An exposed arginine near the end of the chain was the most distinctive feature of this site on the surface-adhesin E family protein from Parasutterella sp., the target throughout. Another arginine and a lysine lay close by, giving that end of the site a strong positive charge, while the neighbouring strands offered aromatic and nonpolar side chains. Poses and binding outcomes alike were computed from modelled complexes of target and binder; none was measured.

Target sequence: MNPAIRGFNARQNATPAGSNVPMPIFIPPIIAGHNTIQVTNDMYLIKTGMRKQGDKLQFWTLQNHSYTPDSKSAKVQFSVDCLARIYSPIALVTYPELDGKGKQIKSTTFDPKFRPIREKSAMDRLHELLCPKPKN

Starting binder, a 79-residue minibinder: SINEEARKKLEEYLKTIPFSPDDDEDKVIDAALIIYALLKKDGFSNAEEIVEEALKKRLSGLSTETVDEIFSEFKEAVA

In silico complex, binder last:
Amino acid sequence: MNPAIRGFNARQNATPAGSNVPMPIFIPPIIAGHNTIQVTNDMYLIKTGMRKQGDKLQFWTLQNHSYTPDSKSAKVQFSVDCLARIYSPIALVTYPELDGKGKQIKSTTFDPKFRPIREKSAMDRLHELLCPKPKN
Amino acid sequence: SINEEARKKLEEYLKTIPFSPDDDEDKVIDAALIIYALLKKDGFSNAEEIVEEALKKRLSGLSTETVDEIFSEFKEAVA
Repeated sequence: MNPAIRGFNARQNATPAGSNVPMPIFIPPIIAGHNTIQVTNDMYLIKTGMRKQGDKLQFWTLQNHSYTPDSKSAKVQFSVDCLARIYSPIALVTYPELDGKGKQIKSTTFDPKFRPIREKSAMDRLHELLCPKPKN
Repeated sequence: SINEEARKKLEEYLKTIPFSPDDDEDKVIDAALIIYALLKKDGFSNAEEIVEEALKKRLSGLSTETVDEIFSEFKEAVA
């Protein structure tokens, strides 16, 4: 009898359902050519890892900024209220190389500070891509 | 006072968080809000003042209208 084989396989899953303890943030990977949409020269929507929480839509972006000395890119999670047209950054993960490459430097979350989505901004384009359109 | 410690933390954050007058206004405000939140988590009660000082310094080459807009948006968001 080989009980060790039964114990070794699974790696399926998952966080237990129904837990009240906040889970660690899931940081979506970049899958080159497949899971991003370019929004500006330096900013990409990451199409995976989106979450709806009440009135808020949460999603990740990749932002490249080669001028920042120790971190050439970051993933920034935003929270958007689609109807109110307000948003806030809510998480930051920094990377030493472009496109989220290299060993993660820092990962942190923070309380939201909502502000209006400006017309013709990058967030306005993200709102257009992600939020339901009104039927009028 | 603790302003020197807060300014040292700010300089550390500026090594990894983009904060450039060449970015659009919304990226600058988003970066300011992120740095504000980090300084608050570090325990600095003067985080708003430290970030506003950094905004003035980094944006000194922009028009006064643009700088005033950025300050107004930042102040409203942290109020």

The arginine was target R115, with R118 and K113 as its charged neighbours. In the starting model, binder helix 2 lay across the site: D26 and D30 paired with R115, D26 also reached R118, and I34 and A37 packed against target F110. E73, on helix 4, paired with both arginines. At the other edge, the end of helix 1 and the loop after it (K15 to D23) met target H65, Y67, D70, S71 and L92. Each design below was compared with the incumbent, the best binder so far.

The first design was K15P/D23E. K15, at the end of helix 1, shared a backbone-to-backbone hydrogen bond with target D70 and packed against it; D23, in the loop, hydrogen-bonded to target Y67 despite lying near the like-charged D42. Predicted affinity fell, and the incumbent stayed. P15 kept only slight contact with T68 and S71, and E23 lost the bond to Y67, while binder E12 gained a salt bridge with K106. Proline's poor fit to backbone hydrogen bonding may have contributed, but the two changes were not separated.

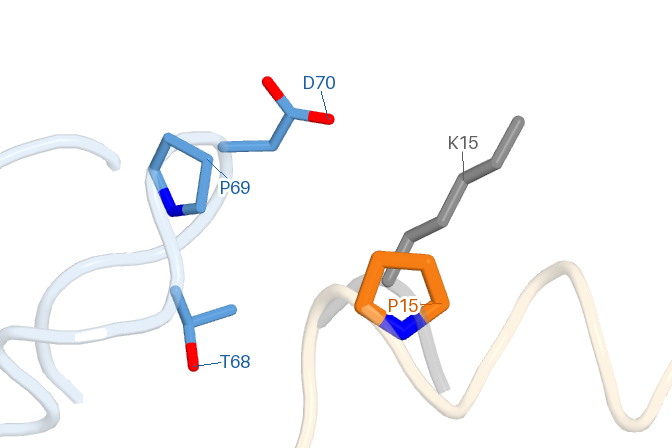
Close-up of K15P, with the old side chain in gray, the new one in orange and target residues T68, P69 and D70 in blue. These views use one predicted model apiece and draw its polar contacts as dashes; the text counts only contacts that most of the models share.

D23Y/A77D returned to the same loop position and added a change on helix 4, where A77 lightly touched target K113 and F114. D23 again supplied the hydrogen bond to Y67. This pair was predicted to diminish binding severely, so the incumbent was kept. The model did not settle on a reliable pose, leaving no contacts from which to explain the loss or divide it between the two changes.

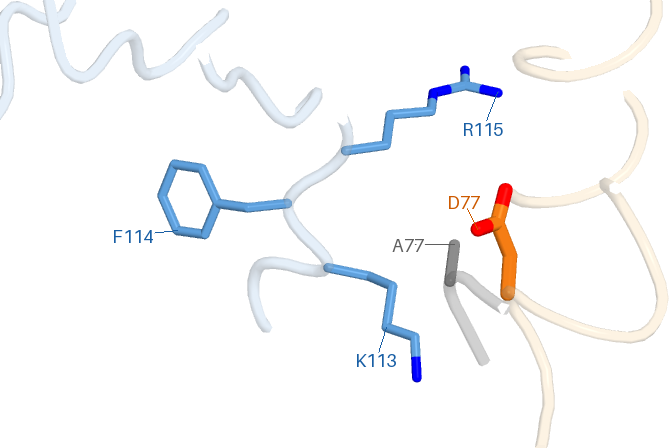
Close-up of A77D near target residues K113, F114 and R115.

K15Y put an aromatic ring where K15 had packed against D70 and shared the backbone bond with it. Predicted affinity was essentially unchanged, and the incumbent remained. Y15 packed against target P69 instead, and the backbone bond was gone. Nearby, P18 gained T68 and I34 gained V76, while T16, I17 and S20 lost their packing on S71, L92 and Y67. The new nonpolar contacts perhaps offset those losses.

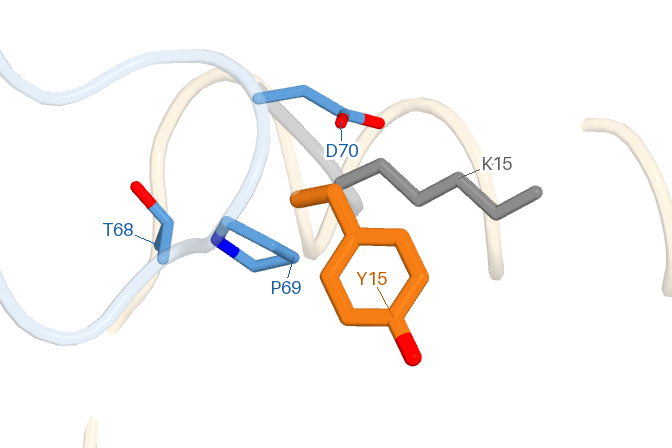
Close-up of K15Y near target residues T68, P69 and D70.

V78D changed a nonpolar residue on helix 4 that made only slight contact with target K113. The modelled interaction became far weaker, and the design was not carried forward. No dependable pose emerged. An acid near a lysine might have been expected to help, so the contacts do not account for this result.

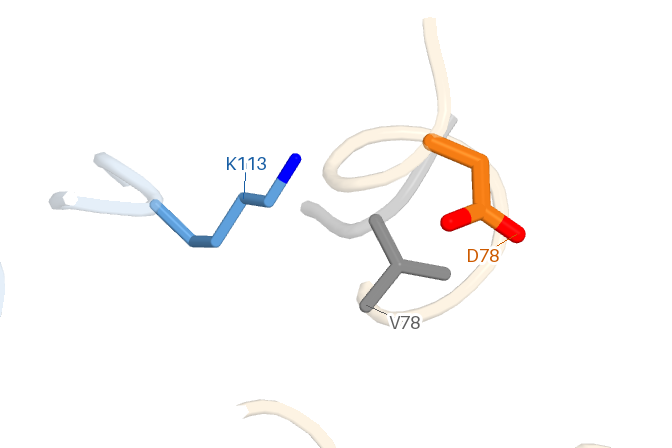
Close-up of V78D, laid onto the earlier design's pose, with target residue K113.

I29Q/I34M altered two helix 2 residues: I29 packed on target R115, and I34 on P89 and F110. Predicted affinity dropped steeply, leaving the incumbent in place. Yet Q29 still packed on R115 and added a hydrogen bond to it, while M34 kept its old partners and gained L92. The recorded losses lay elsewhere: P18 and D23 both lost Y67, and E73 lost its salt bridge with R115. Those losses may have mattered, but neither change can be singled out.

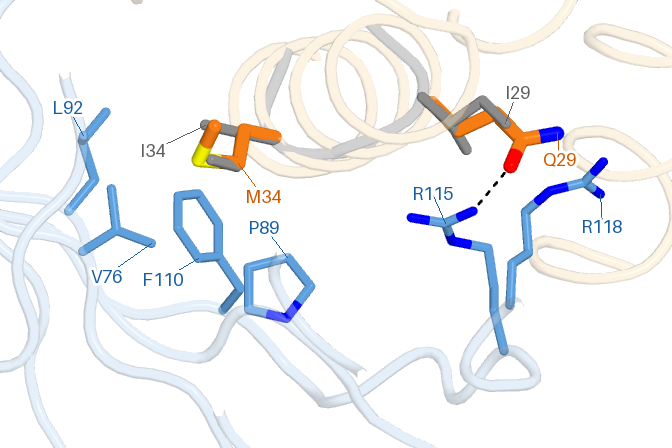
Close-up of I34M and I29Q near target residues V76, P89, L92, F110, R115 and R118.

D30I replaced a helix 2 acid that hydrogen-bonded to target Y87, packed on it and formed a salt bridge with R115. The change was predicted to weaken binding greatly, and the incumbent held. I30 packed on F78 and Y87 but could form neither polar contact. The loss of negative charge beside R115 is a likely reason, although K15 and T16 also lost their contacts with D70 and S71.

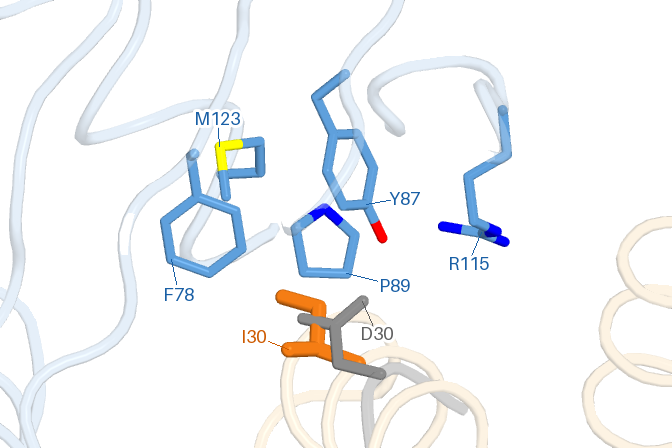
Close-up of D30I near target residues F78, Y87, P89, R115 and M123.

Y13F/E73D combined a helix 1 change with one on helix 4. Y13 lightly touched target K106; E73 made salt bridges with R115 and R118. The modelled interaction weakened sharply, so neither change was retained. F13 now packed on H65, S66 and Y67, whereas D73 kept R118 but lost R115. The shorter acid's reduced reach may have contributed, though this design alone could not assign the loss.

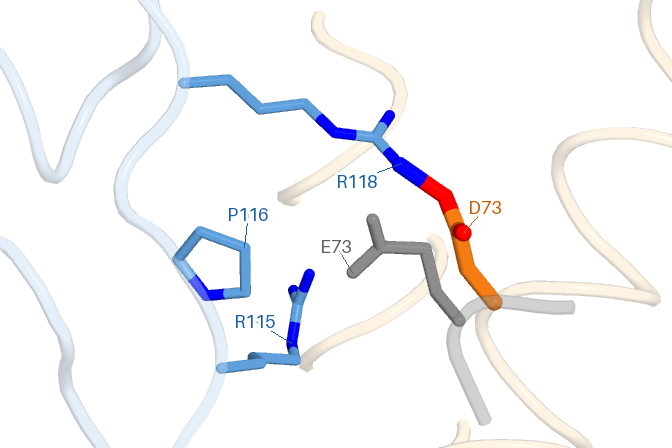
Close-up of E73D near target residues R115, P116 and R118.

Y13F was then modelled alone, removing the hydroxyl from the residue that lightly touched K106. Predicted affinity barely moved, and the incumbent stayed. F13 made the same slight contact. The hydroxyl therefore seemed dispensable here, which places the previous loss with E73D or with the combination, not with Y13F by itself.

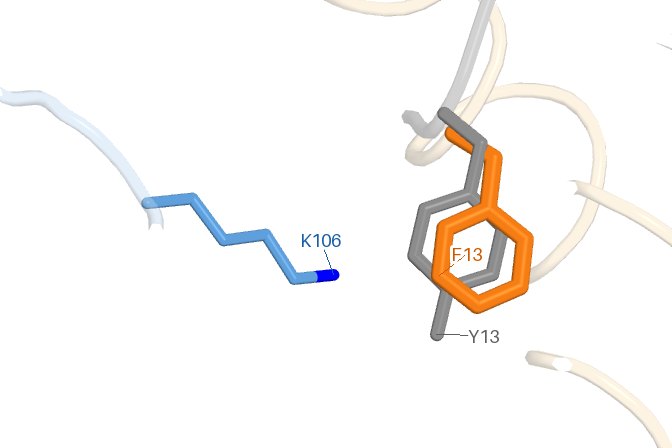
Close-up of Y13F near target residue K106.

P18E placed an acid in the loop where P18 had packed on target H65 and Y67. The change was predicted to diminish binding severely and was not kept. The binder shifted on the target, and E18 retained only a slight contact with H65. T16 moved from S71 to T68 and P69, K15 lost D70, and D24 hydrogen-bonded to the backbone of A122. A charged side chain was probably a poor replacement for proline's nonpolar surface.

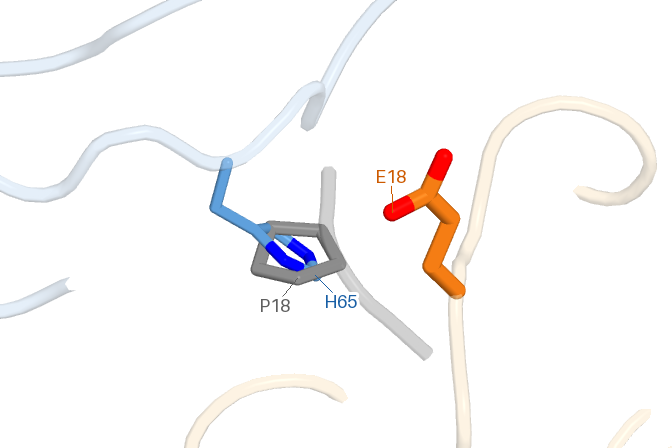
Close-up of P18E, with the old binder laid onto the new pose, near target residue H65.

T16I enlarged the nonpolar surface at the end of helix 1, where T16 had packed on target S71. Predicted affinity rose, and this design became the incumbent. I16 kept S71 and added I105 and K106; L38 also gained packing on K106, and E69 formed a salt bridge with R118. The larger nonpolar side chain probably suited I105 and the carbon chain of K106.

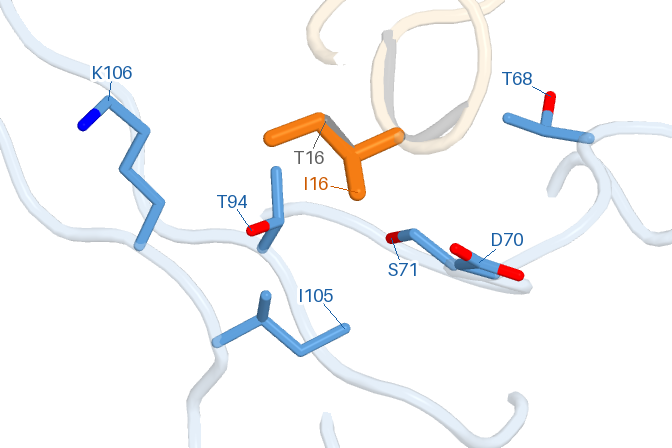
Close-up of T16I near target residues T68, D70, S71, T94, I105 and K106.

On that new background, D26R/K41L changed both ends of helix 2. D26 made a backbone hydrogen bond to target R115 and salt bridges with R115 and R118; K41 hydrogen-bonded to T108 and to the backbone of T109. The modelled interaction became much weaker, and the T16I design remained the incumbent. No reliable pose was found. Placing a positive charge near two arginines would be expected to cause repulsion, but K41L may also have contributed.

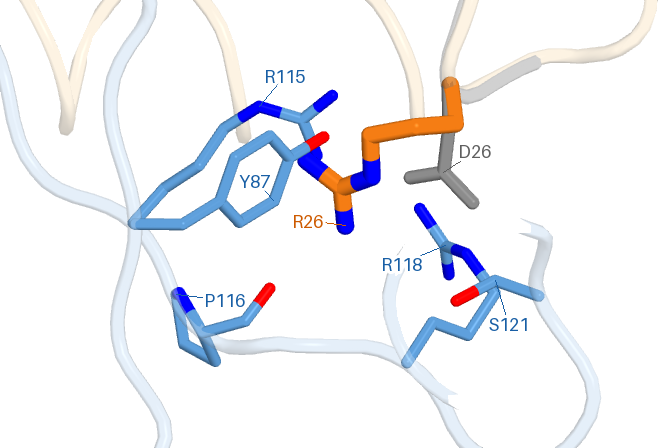
Close-up of D26R, laid onto the earlier design's pose, near target residues Y87, R115, P116, R118 and S121.

I17V/D26N trimmed a loop side chain that packed on target L92 and removed the charge from D26, the partner of R115 and R118. Predicted affinity fell, and the incumbent was unchanged. V17 touched T68 and L92 only lightly. N26 kept the backbone bond to R115, added a hydrogen bond to it and packed on R118, but had no salt bridges. Lost charge and lost nonpolar surface are both plausible causes.

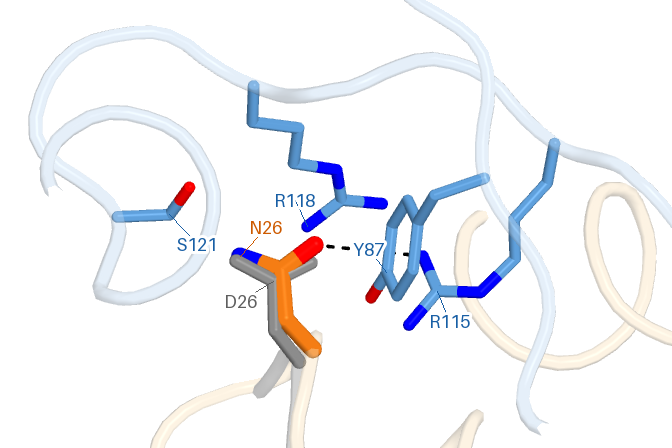
Close-up of D26N near target residues Y87, R115, R118 and S121.

E73Y exchanged the helix 4 acid, with its salt bridges to R115 and R118, for an aromatic residue. The prediction showed little difference, and the incumbent was kept. Y73 packed on P116 and R118. I16, P18 and I34 gained T94, T68 and V76, while K15 lost D70 and I17 lost L92. Aromatic packing may have compensated for the missing charge.

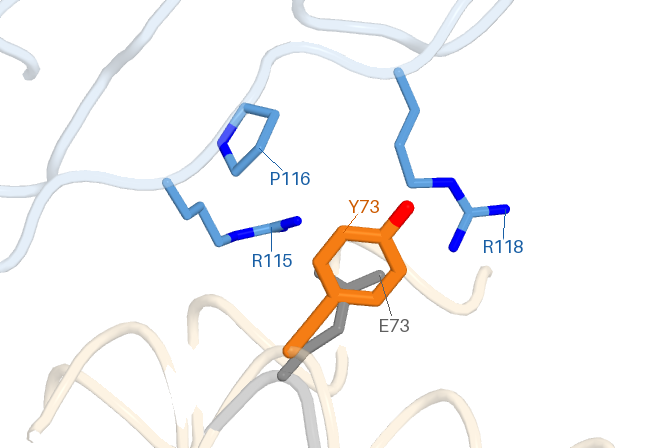
Close-up of E73Y near target residues R115, P116 and R118.

K15R/A54V kept a positive charge at the end of helix 1, where K15 packed on and shared a backbone bond with D70, and enlarged A54, a helix 3 residue with no steady target contact. Together they were predicted to boost binding, and the design became the incumbent. R15 preserved both contacts and added a salt bridge with D70; V54 still had no steady target contact. E73 gained packing on R115, while E69 lost R118. The new charge pair is a reasonable explanation, but a contribution from A54V cannot be excluded.

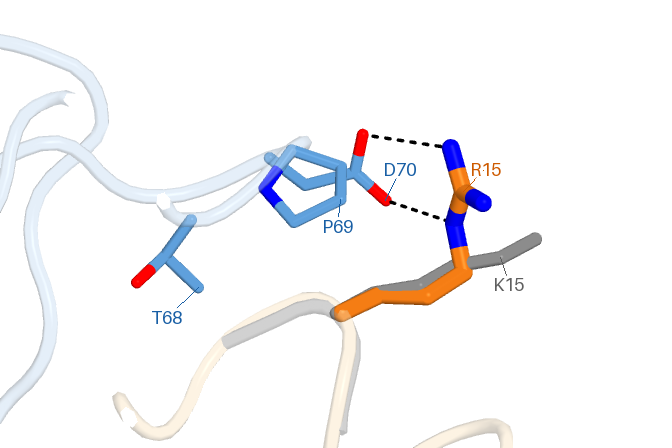
Close-up of K15R near target residues T68, P69 and D70.

P18T/I29E, built on that incumbent, changed the proline packed on H65 and Y67 and the isoleucine packed on R115. Predicted affinity fell heavily, and the design was dropped. E29 did form salt bridges with R115 and R118, but T18 only grazed H65 and the pose shifted. R15 lost its backbone bond to D70 and its packing there, while I16 moved to T68 and P69. The extra charge pairs evidently did not offset the combined disruption.

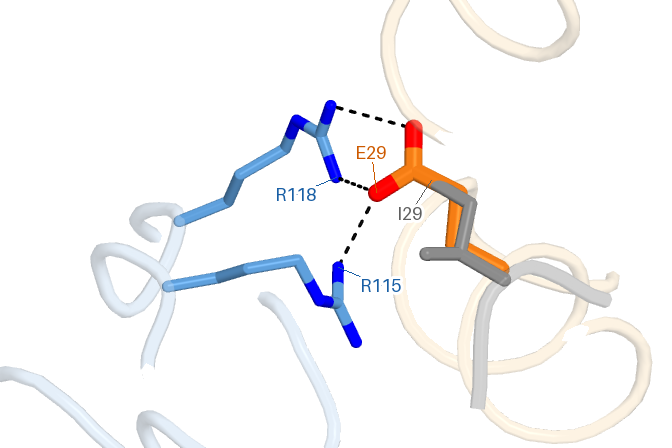
Close-up of I29E near target residues R115 and R118.

D26T tested position 26 alone, replacing the acid that paired with R115 and R118 and made a backbone bond to R115. Binding was predicted to suffer badly, and the incumbent stood. T26 had only light contacts with Y87, R115, S121, A122 and M123. R15 and I16 made new backbone bonds to T68 and H65, but R15 lost its backbone bond to D70, and I17 lost L92. An uncharged threonine could not replace the salt bridges, a probable reason for the fall.

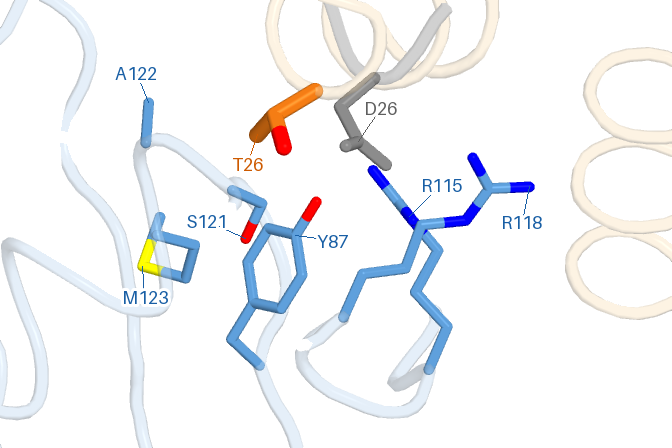
Close-up of D26T near target residues Y87, R115, R118, S121, A122 and M123.

I17T put a smaller, more polar side chain in the loop where I17 had packed on L92. The modelled interaction weakened drastically, leaving the incumbent untouched. T17 made a backbone hydrogen bond to T68 but no longer packed on L92, and Y13 and L38 both lost K106. The reduced nonpolar surface was probably costly.

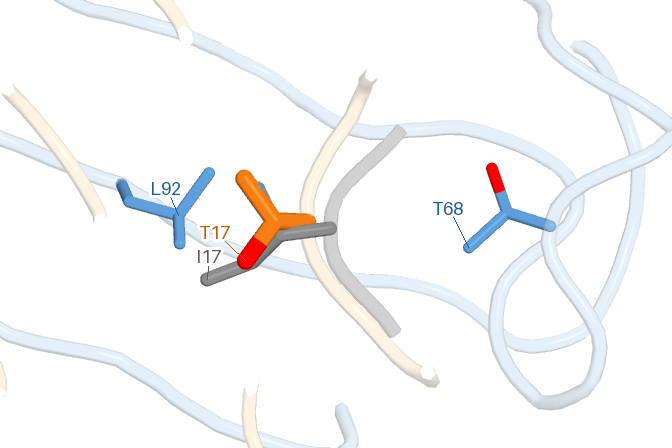
Close-up of I17T near target residues T68 and L92.

K27Q removed the charge from a helix 2 lysine that formed a salt bridge with target D42. Predicted affinity declined, though less severely than with I17T, and the incumbent was retained. Q27 had no steady target contact; D26 gained packing on R115. Loss of the opposite-charge pair is the simplest explanation.

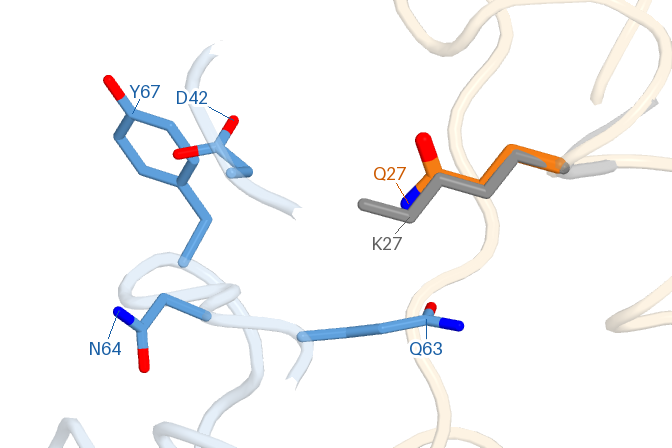
Close-up of K27Q near target residues D42, Q63, N64 and Y67.

The best design overall was therefore the one carrying T16I, K15R and A54V, with predicted affinity above that of the starting binder.

Final binder: SINEEARKKLEEYLRIIPFSPDDDEDKVIDAALIIYALLKKDGFSNAEEIVEEVLKKRLSGLSTETVDEIFSEFKEAVA

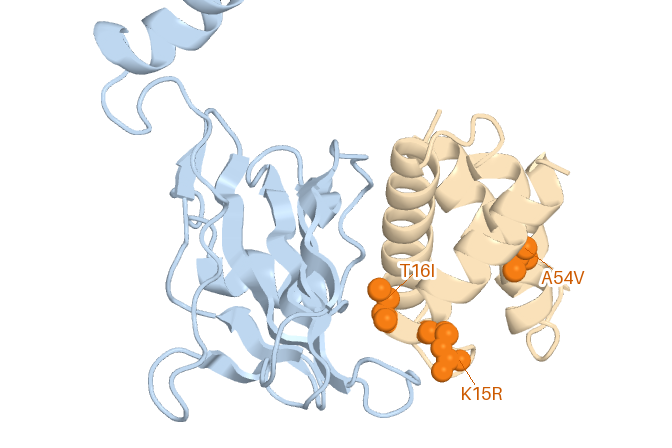
The whole final complex, with the target in pale blue, the binder in pale orange and the side chains that differ from the start shown as orange spheres.

Taken together, the predictions favor a binder that meets the target's R115 and R118 with acids on helix 2. D26 and D30 carried this role: D26T and D30I each lost heavily alone, and the paired designs with D26N or D26R also fell. Position 73 was more flexible, accepting glutamate or tyrosine, while aspartate was seen only in a losing pair. K27 should keep its positive charge opposite D42. At the other edge, the predictions favor nonpolar residues: isoleucine at 16 near I105 and K106, isoleucine at 17 against L92, and proline at 18 beside H65 and Y67. Position 15 tolerated tyrosine, but arginine opposite D70 appeared in the better design, with A54V alongside it. The clearest things to avoid are an uncharged residue at 26 or 30, a polar one at 17, glutamate at 18 and aspartate at 78. Losses involving positions 23, 29, 34, 41 and 77 came only in combinations, so keeping their original residues is the cautious choice, not an established requirement.